The starting design was an 83-residue minibinder modelled against an Elapor1/2 TNF receptor-like domain-containing protein from Metastrongylidae. Every structure and outcome here came from computational prediction, and real binding may differ.

Target sequence: MGVTMSQTYRIVKRLAFTRECSLCPPGTSSEGGAAECIPCAPGYFSPKGAAKCGKCPQTHFSGPKAEHCLERPACRFTDFYPVTEPCINGTTRTIYKKIQPALCRDDIPESVKLPPPSAFRPCPPCNPGMAKDAKGICAFCPAQHFSQGEGQLVINDD

Starting binder sequence: GSVEEILRDAKEFLRELGYDVSRYRIRIYFWNSGGREFYMVILIPRDPARYPYEDWKRVFMLKEGGRFRKLSPEEWERLMLSQ

Here is the predicted structure of the unmutated complex.
């Protein structure tokens, strides 16, 4: 008696939420029969109620759970960073690489082109925290010592 | 400096500029030359709803004589091309 009414109430509440089929929210999809919609991966998108996430065109990009793709911006000088090439025969030069993630497009005339390599120059000193030893080889500075050096790093802080 | 020191110093200056660094993944393109340290800092929002490319912050910084200053993108370009 009370158990029947309590069971009916629980069933109606659960079924009203779980038995009502709702469209997947934007940025998610379901091919059917799912308890949950699956978020679109980066590079994909979905309008409300889609069965599958669509792939962004190559001229566009998206983050996770995207409803729309965004146009990739034109590359600017600040989309490139300098890299010192390995030292060969006492000389090196600076080249440029695109920052990562590489979102800007370089296939349109508005984009700044990859800057050309620099002129060759004498190799820089050791990396920071290092100095040349008596044999001319870079070694880490001992305790209580430092070297500013010349060098480069790419640091990722997750 | 070590990687840890470079990152710590950069975060400290970013906080002085008013950034809440805990909201971002941080990528630093670092190099030094001629007693000057150059930082191109990319701040990528941790919140995926803020992931659009336009929401990324780029902060250009120079450390010289133990002091940081922020550079404009134009100043950065001039300095890079003069290397």
């Amino acid at each position: 008696m009370g158990v029947t009414m309590s069971q009916t109430y629980r069933i109606v509440k659960r079924l009203a939420f779980t038995r009502e089929c709702s469209l997947c929210p934007p940025g998610t999809s379901s091919e059917g029969g799912a308890a949950e919609c699956i978020p679109c991966a980066p590079g994909y998108f979905s309008p409300k109620g889609a069965a599958k996430c669509g792939k962004c065109p190559q001229t566009h990009f998206s983050g996770p759970k995207a409803e729309h793709c965004l146009e990739r911006p034109a590359c600017r000088f600040t989309d490139f960073y300098p890299v010192t090439e390995p030292c060969i025969n006492g000389t090196t030069r600076t080249i440029y690489k695109k920052i990562q993630p590489a979102l800007c497009r370089d296939d349109i005339p508005e984009s700044v082109k990859l800057p050309p390599p620099s002129a060759f120059r004498p190799c820089p000193p050791c990396n920071p925290g290092m100095a040349k030893d008596a044999k001319g080889i870079c070694a880490f500075c001992p305790a209580q010592h430092f070297s500013q050096g010349e060098g480069q790093l790419v640091i990722n802080d997750d | 400096g070590s990687v840890e020191e470079i990152l710590r110093d950069a975060k400290e200056f970013l906080r002085e500029l008013g950034y809440d660094v805990s909201r971002y993944r941080i990528r630093i393109y670092f190099w030094n030359s001629g007693g000057r340290e150059f930082y191109m800092v990319i701040l990528i929002p941790r919140d995926p709803a803020r992931y659009p490319y336009e929401d990324w912050k780029r902060v250009f910084m120079l450390k010289e004589g133990g002091r940081f200053r922020k550079l404009s993108p134009e100043e950065w370009e001039r300095l890079m091309l003069s290397q």

The binder's first strand lay alongside the target's strand from Gly151 to Asp157, paired through the backbones of binder Ile26, Ile28, Phe30 and Asn32. Its first helix covered target Ile155 and Asp157, while its second gathered around target Phe77. Binder Arg27 and Tyr29 both hydrogen-bonded to the backbone of target Gln100, and binder Arg58 formed a salt bridge with target Asp79. Each trial mutated the best design so far, called the parent.

Trial 1 made R27K/D47G, and predicted binding increased. Lys27 kept the arginine's hydrogen bond to target Gln100, but left Val154 and rested against Asn156 without bonding to it. Loop position 47 made no lasting contact as either residue. Nearby, however, binder Arg50 gained a backbone hydrogen bond with target Gly63, and binder Tyr51 reached target Ala66. Glycine's flexibility may have let the loop settle, though neither mutation was tested alone. This variant became the parent.

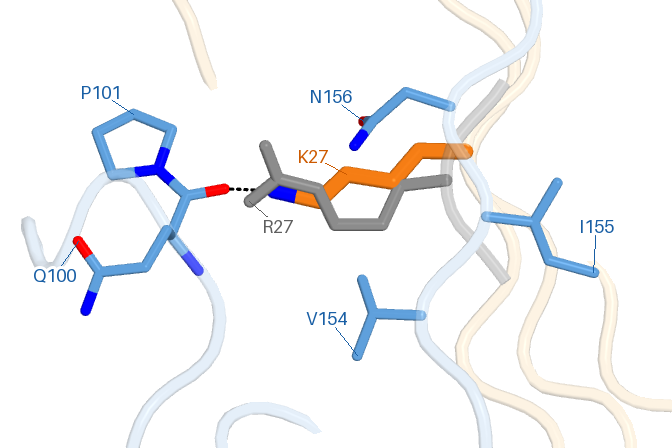
R27K near target Gln100, Val154 and Asn156, with the old side chain gray, the new one orange and target residues blue. Here and below, any dashes link polar atoms that lie close in one sampled model; the text follows the consensus of the predictions, so the two can differ.

Trial 2 made I6Y/Y29F, a pair predicted to impair binding. In the first helix, Tyr6 lay against target Leu153, where isoleucine had touched Ile155. Phe29 stayed on target Tyr81 and Val154 but left Ile99, and without a hydroxyl it could not bond to Gln100. Binder Lys27 lost its bond there too. The parent was kept.

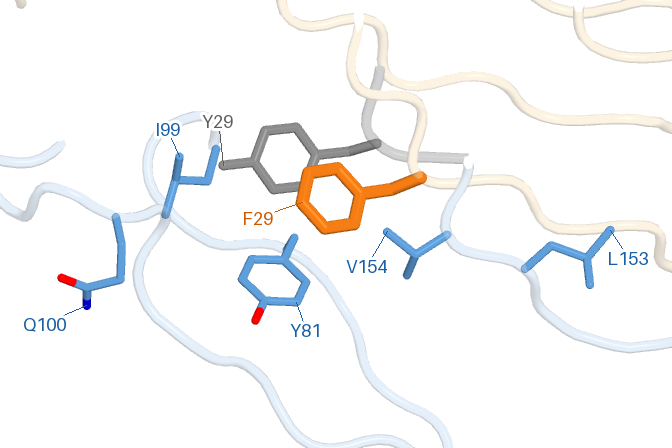
Y29F with target Tyr81, Ile99, Gln100 and Val154.

In trial 3, P52N/Y53P was judged about equivalent to the parent in modelled binding and was not adopted. Of the proline's target partners, Asn52 retained only Phe61. Pro53 touched target Phe61 and Leu103, giving up the tyrosine's contacts with Pro73 and Ile99 and its hydrogen bond to the Pro101 backbone. Binder Tyr51 found new partners, so the loop may have compensated by rearranging.

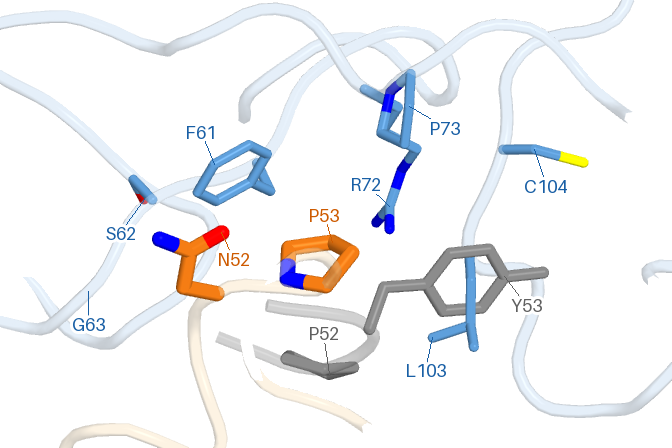
P52N/Y53P with target Phe61, Gly63, Pro73 and Leu103.

The expected effect of Y29F/N32A, in trial 4, was weaker binding. Phe29 preserved all the tyrosine's packing this time, yet both bonds to target Gln100 disappeared again. Ala32 maintained backbone pairing with target Gly151 but lacked the asparagine's side-chain bond to it and its contact with Glu150. Either loss of polar contact could have mattered.

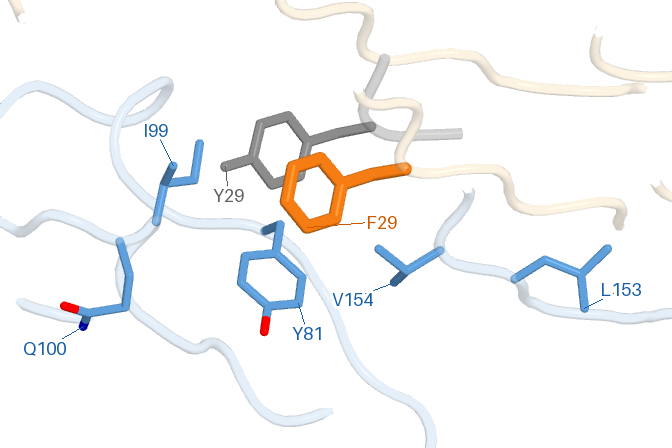
Y29F beside target Tyr81, Ile99, Gln100 and Val154.

With K27I/E77R in trial 5, predicted affinity fell far below the parent's. Ile27, short and nonpolar, could not replace lysine's bond to target Gln100 and scarcely reached the surface. In the second helix, Arg77 leaned on target Phe77 as glutamate had. The contacts pointed toward position 27, although the charge reversal may also have contributed.

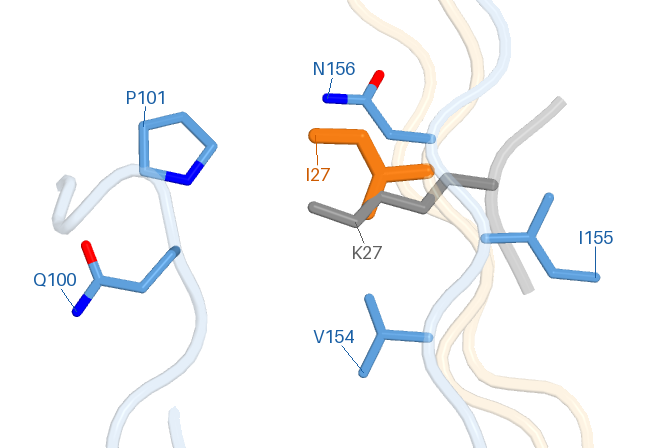
K27I near target Gln100, Val154 and Asn156.

Trial 6 introduced L7K/K27F, and computed binding dropped sharply. Lys7, in the first helix, added a salt bridge to target Asp157 and a contact with Ile155. Phe27 still touched target Asn156 but had no donor for Gln100, and binder Arg46 and Arg50 lost hydrogen bonds to the target. The new charge pair apparently could not offset these losses.

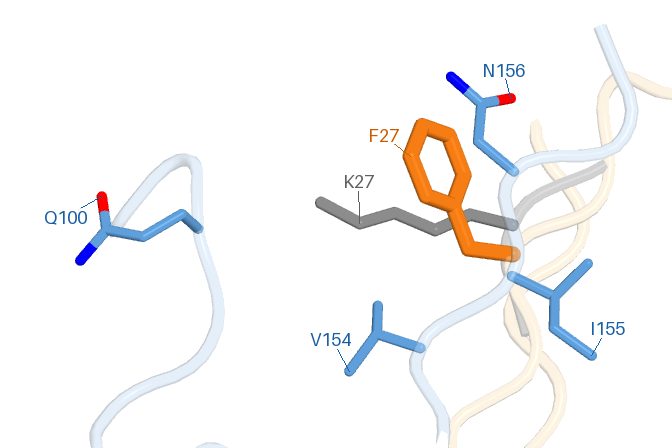
K27F near target Gln100 and Asn156.

Trial 7 made N32K/M40V, which was predicted to impair binding severely. Lys32 only grazed the target, losing even the backbone pairing with Gly151 that alanine had preserved. On the second strand, the shorter Val40 hardly reached target Ile99, against which methionine had rested. Both the end of the paired strand and a hydrophobic contact seemed to have loosened.

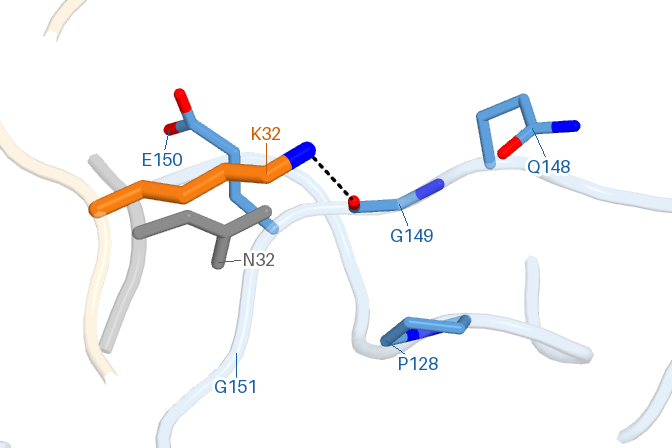
N32K with target Gly149, Glu150 and Gly151.

In trial 8, the modelled binding of I28K/F30L was judged worse than the parent's. Both strand positions kept their backbone bonds, to target Ile155 and Leu153 respectively, and Leu30 still nestled against Leu153. Binder Ile6, however, lost target Ile155. A charged lysine may have disturbed this hydrophobic region, but the direct contacts did not explain the decline.

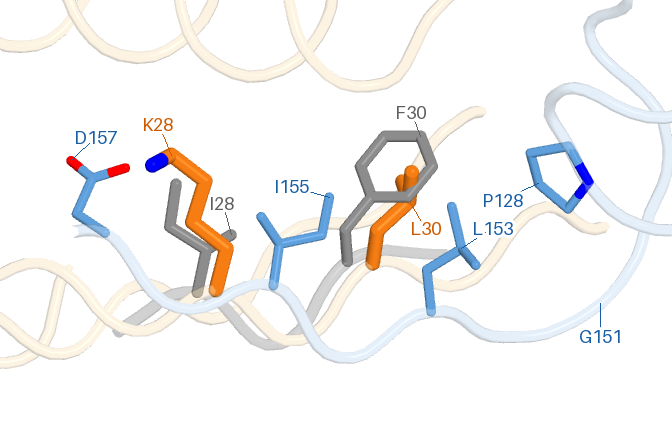
I28K/F30L alongside target Leu153 and Ile155.

The likely effect of I26F/A49M, in trial 9, was a weaker predicted interaction. Phe26 paired with the backbone of target Asp157 just as isoleucine had. Met49 reached target Phe61, whereas alanine had only brushed Gly63 and Pro64. Meanwhile the loop contacts that binder Arg50 and Tyr51 had gained in trial 1 vanished, possibly a poor exchange.

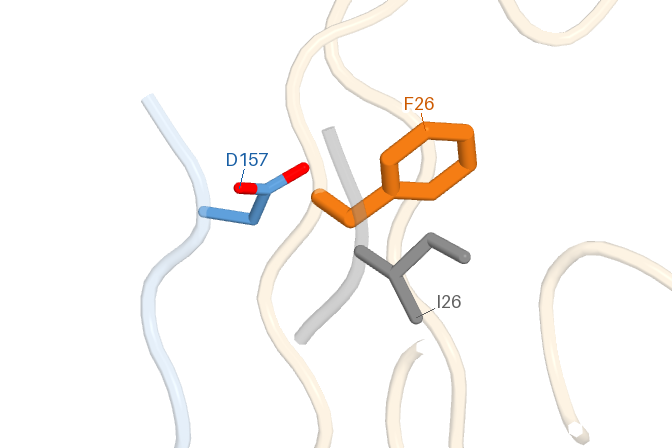
I26F opposite target Asp157.

For R58D/P73L in trial 10, expected affinity decreased greatly, and no reliable bound arrangement emerged. In the parent, third-strand Arg58 had bonded to the backbone of target Thr78 and paired with Asp79, despite the nearby positive Arg76. An aspartate would plausibly repel Asp79. Binder Pro73, in the second helix, had made little contact, but its replacement could not be cleared of blame.

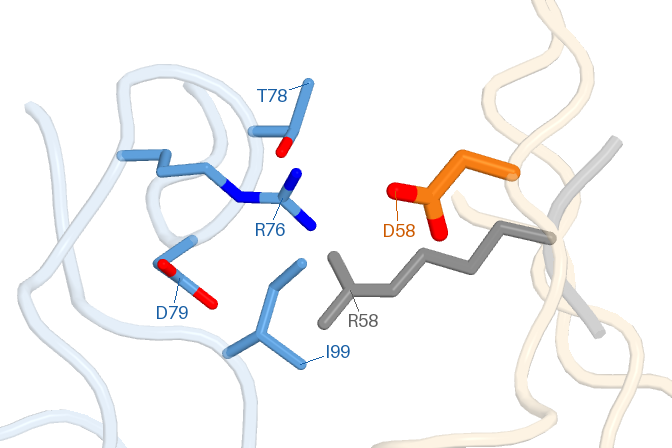
R58D with target Arg76, Thr78 and Asp79.

Trial 11 made Y29L/R50Y, and predicted binding declined steeply. Leu29 held target Tyr81 and Val154 but neither Ile99 nor Gln100, and binder Lys27 again let go of Gln100. In the loop, Tyr50 merely skimmed target Pro64. Any repulsion between the arginine and target Lys65 was gone, but so were their packing and the backbone bond to Gly63.

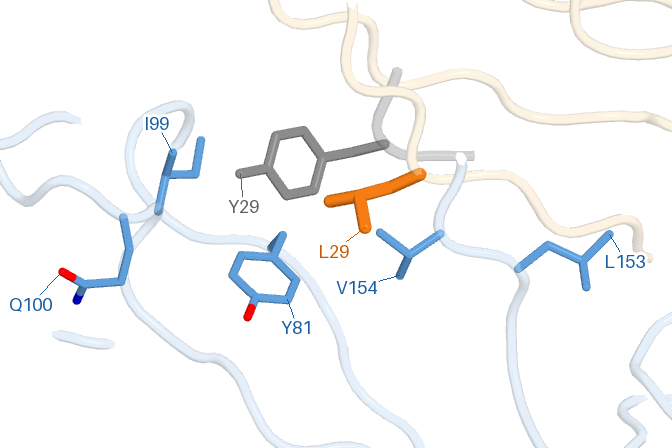
Y29L with target Tyr81, Ile99, Gln100 and Val154.

Trial 12 tested Y29W/R58M, expected to impair binding heavily. Despite its larger ring, Trp29 retained only target Tyr81 and Val154, and both bonds to Gln100 were lost. Met58 touched target Thr78 but offered neither a side-chain hydrogen bond nor a charge for Asp79. Hydrophobic bulk seemed a poor substitute for these polar interactions.

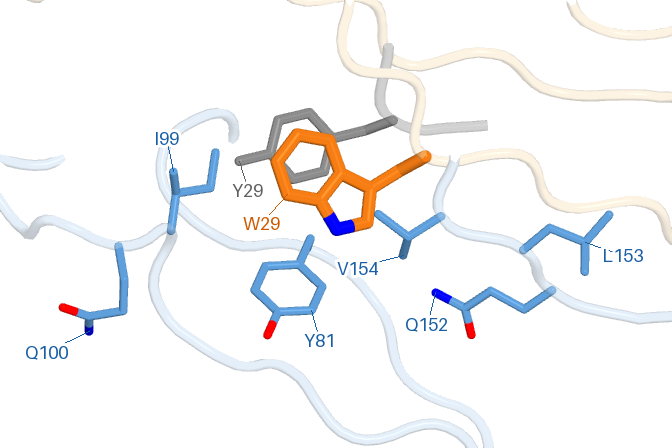
Y29W among target Tyr81, Ile99, Gln100 and Val154.

In trial 13, V3P/S33R was judged better than the parent in modelled binding. Pro3 covered target Ile155 as valine had, near the start of the helix, where proline is usually tolerated. Serine had scarcely reached target Glu150, whereas the longer Arg33 lay against both Glu150 and Arg121, despite sharing the latter's charge. Binder Trp31 also gained a hydrogen bond to target Thr84 and contact with Thr94. Broader coverage here may explain the gain, and both mutations passed into the new parent.

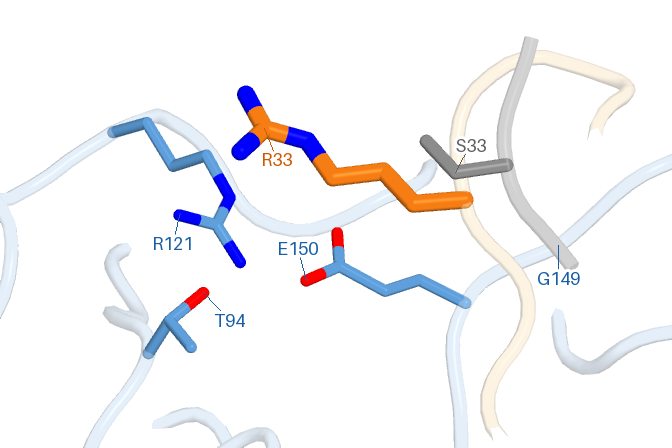
S33R near target Thr94, Arg121 and Glu150.

The predicted effect of Y29M/L81M, in trial 14, was much weaker binding. Met29 kept only target Tyr81, and the bonds from binder positions 27 and 29 to Gln100 failed together once more. In the second helix, Met81 lay on target Phe80 and Tyr96, away from the leucine's partner, Phe77. Flexible methionine apparently could not stand in for tyrosine, though the helix change may have shared the cost.

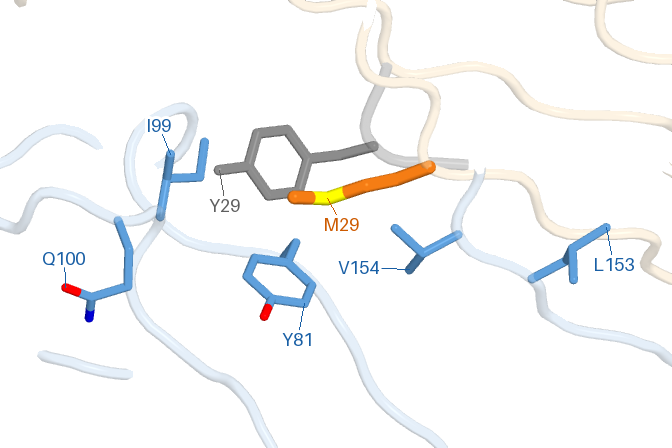
Y29M with target Tyr81, Ile99, Gln100 and Val154.

With K27I/F30L in trial 15, computed affinity decreased relative to the parent. Ile27 again sat almost clear of the target, without the Gln100 bond. Leu30 kept its backbone pairing with target Leu153 but lost the side-chain packing. Each mutation had now appeared in two weaker predicted variants, although never alone.

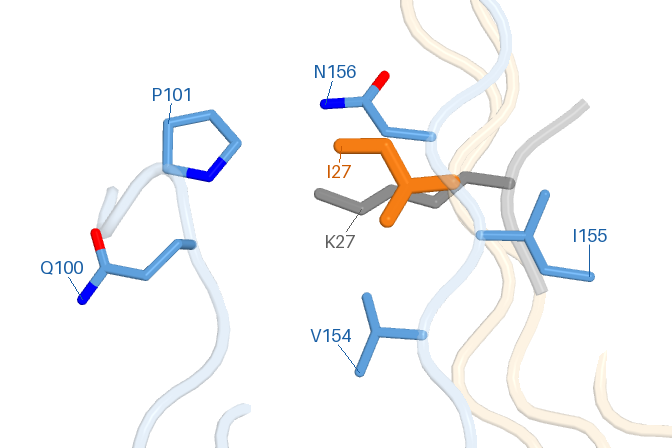
K27I beside target Gln100, Val154 and Asn156.

Trial 16 made R33H/Y53T, and predicted binding went down. His33 hydrogen-bonded to target Glu150 but left Arg121, while binder Asn32 lost its side-chain bond to Gly151. Thr53 gave up all the tyrosine's contacts and only brushed target Phe61. Proline, tolerated here in trial 3, had still covered target Leu103, so nonpolar contact may have mattered more than the aromatic ring itself.

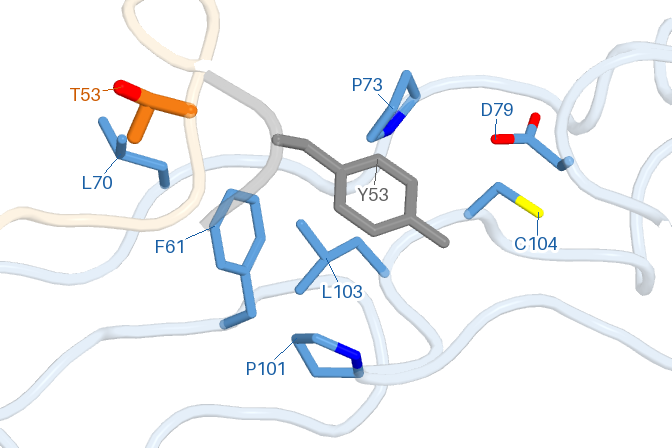
Y53T with target Phe61, Pro73, Pro101 and Leu103.

Trial 17 introduced P73L/L81Y into the second helix, which was predicted to impair binding greatly. Leu73 made closer contact with target Thr78 than proline had. Tyr81 of the binder left target Phe77 for Thr78, Phe80, Pro82 and Tyr96, bonding to the Phe80 backbone. Elsewhere, binder Trp31 lost target Thr84, as in trial 14. A larger residue at 81 may have shifted the binder out of its preferred position.

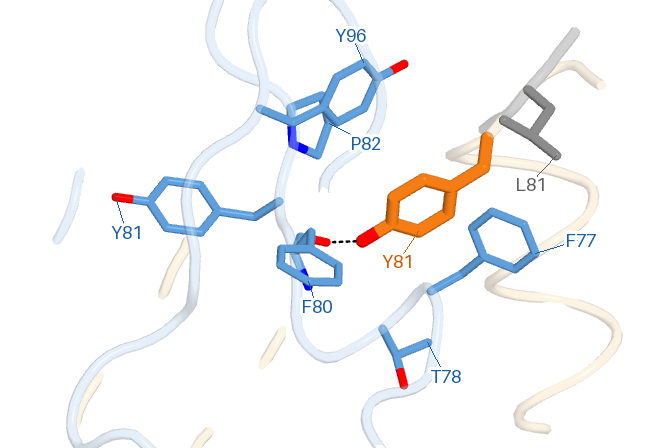
L81Y among target Phe77, Phe80, Pro82 and Tyr96.

The best design overall came from trial 13 and carried V3P/R27K/S33R/D47G. Its predicted binding was far better than that of the starting design, and its interface was modelled with confidence.

Final binder sequence: GSPEEILRDAKEFLRELGYDVSRYRIKIYFWNRGGREFYMVILIPRGPARYPYEDWKRVFMLKEGGRFRKLSPEEWERLMLSQ

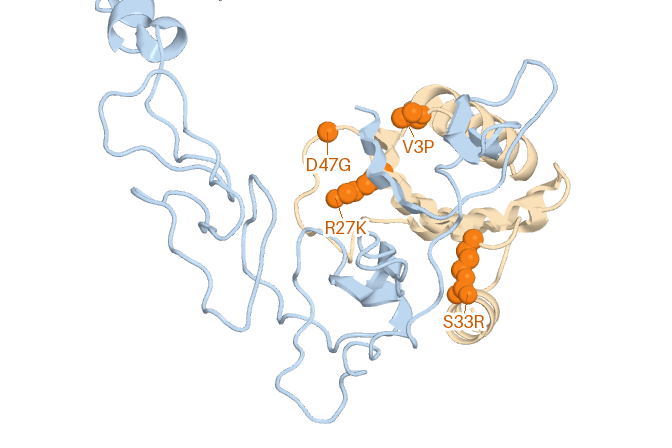
The final complex, with the target pale blue, the binder pale orange and the side chains that differ from the start as orange spheres.

The predictions favored a binder strand paired with target Gly151 to Asp157, with hydrogen-bond donors reaching across to the target's Gln100 backbone. On the binder, that meant a long donor such as lysine at 27 and tyrosine at 29, which combined a hydroxyl with packing on target Tyr81, Ile99 and Val154. They also favored Phe30 against target Leu153, Asn32 at Gly151, Arg33 over Glu150 and a positive Arg58 facing Asp79. Nonpolar binder side chains suited target Ile155 and Phe77, the latter met by Leu81, while the loop at 52 and 53 allowed some variation.

Since mutations always came in pairs, these preferences remained inferences. The predictions argued against nonpolar residues at binder position 27, any tested replacement of Tyr29, removal of the positive charge at 58 and larger residues at 81. New contacts were generally not favored when existing hydrogen bonds were lost along the way.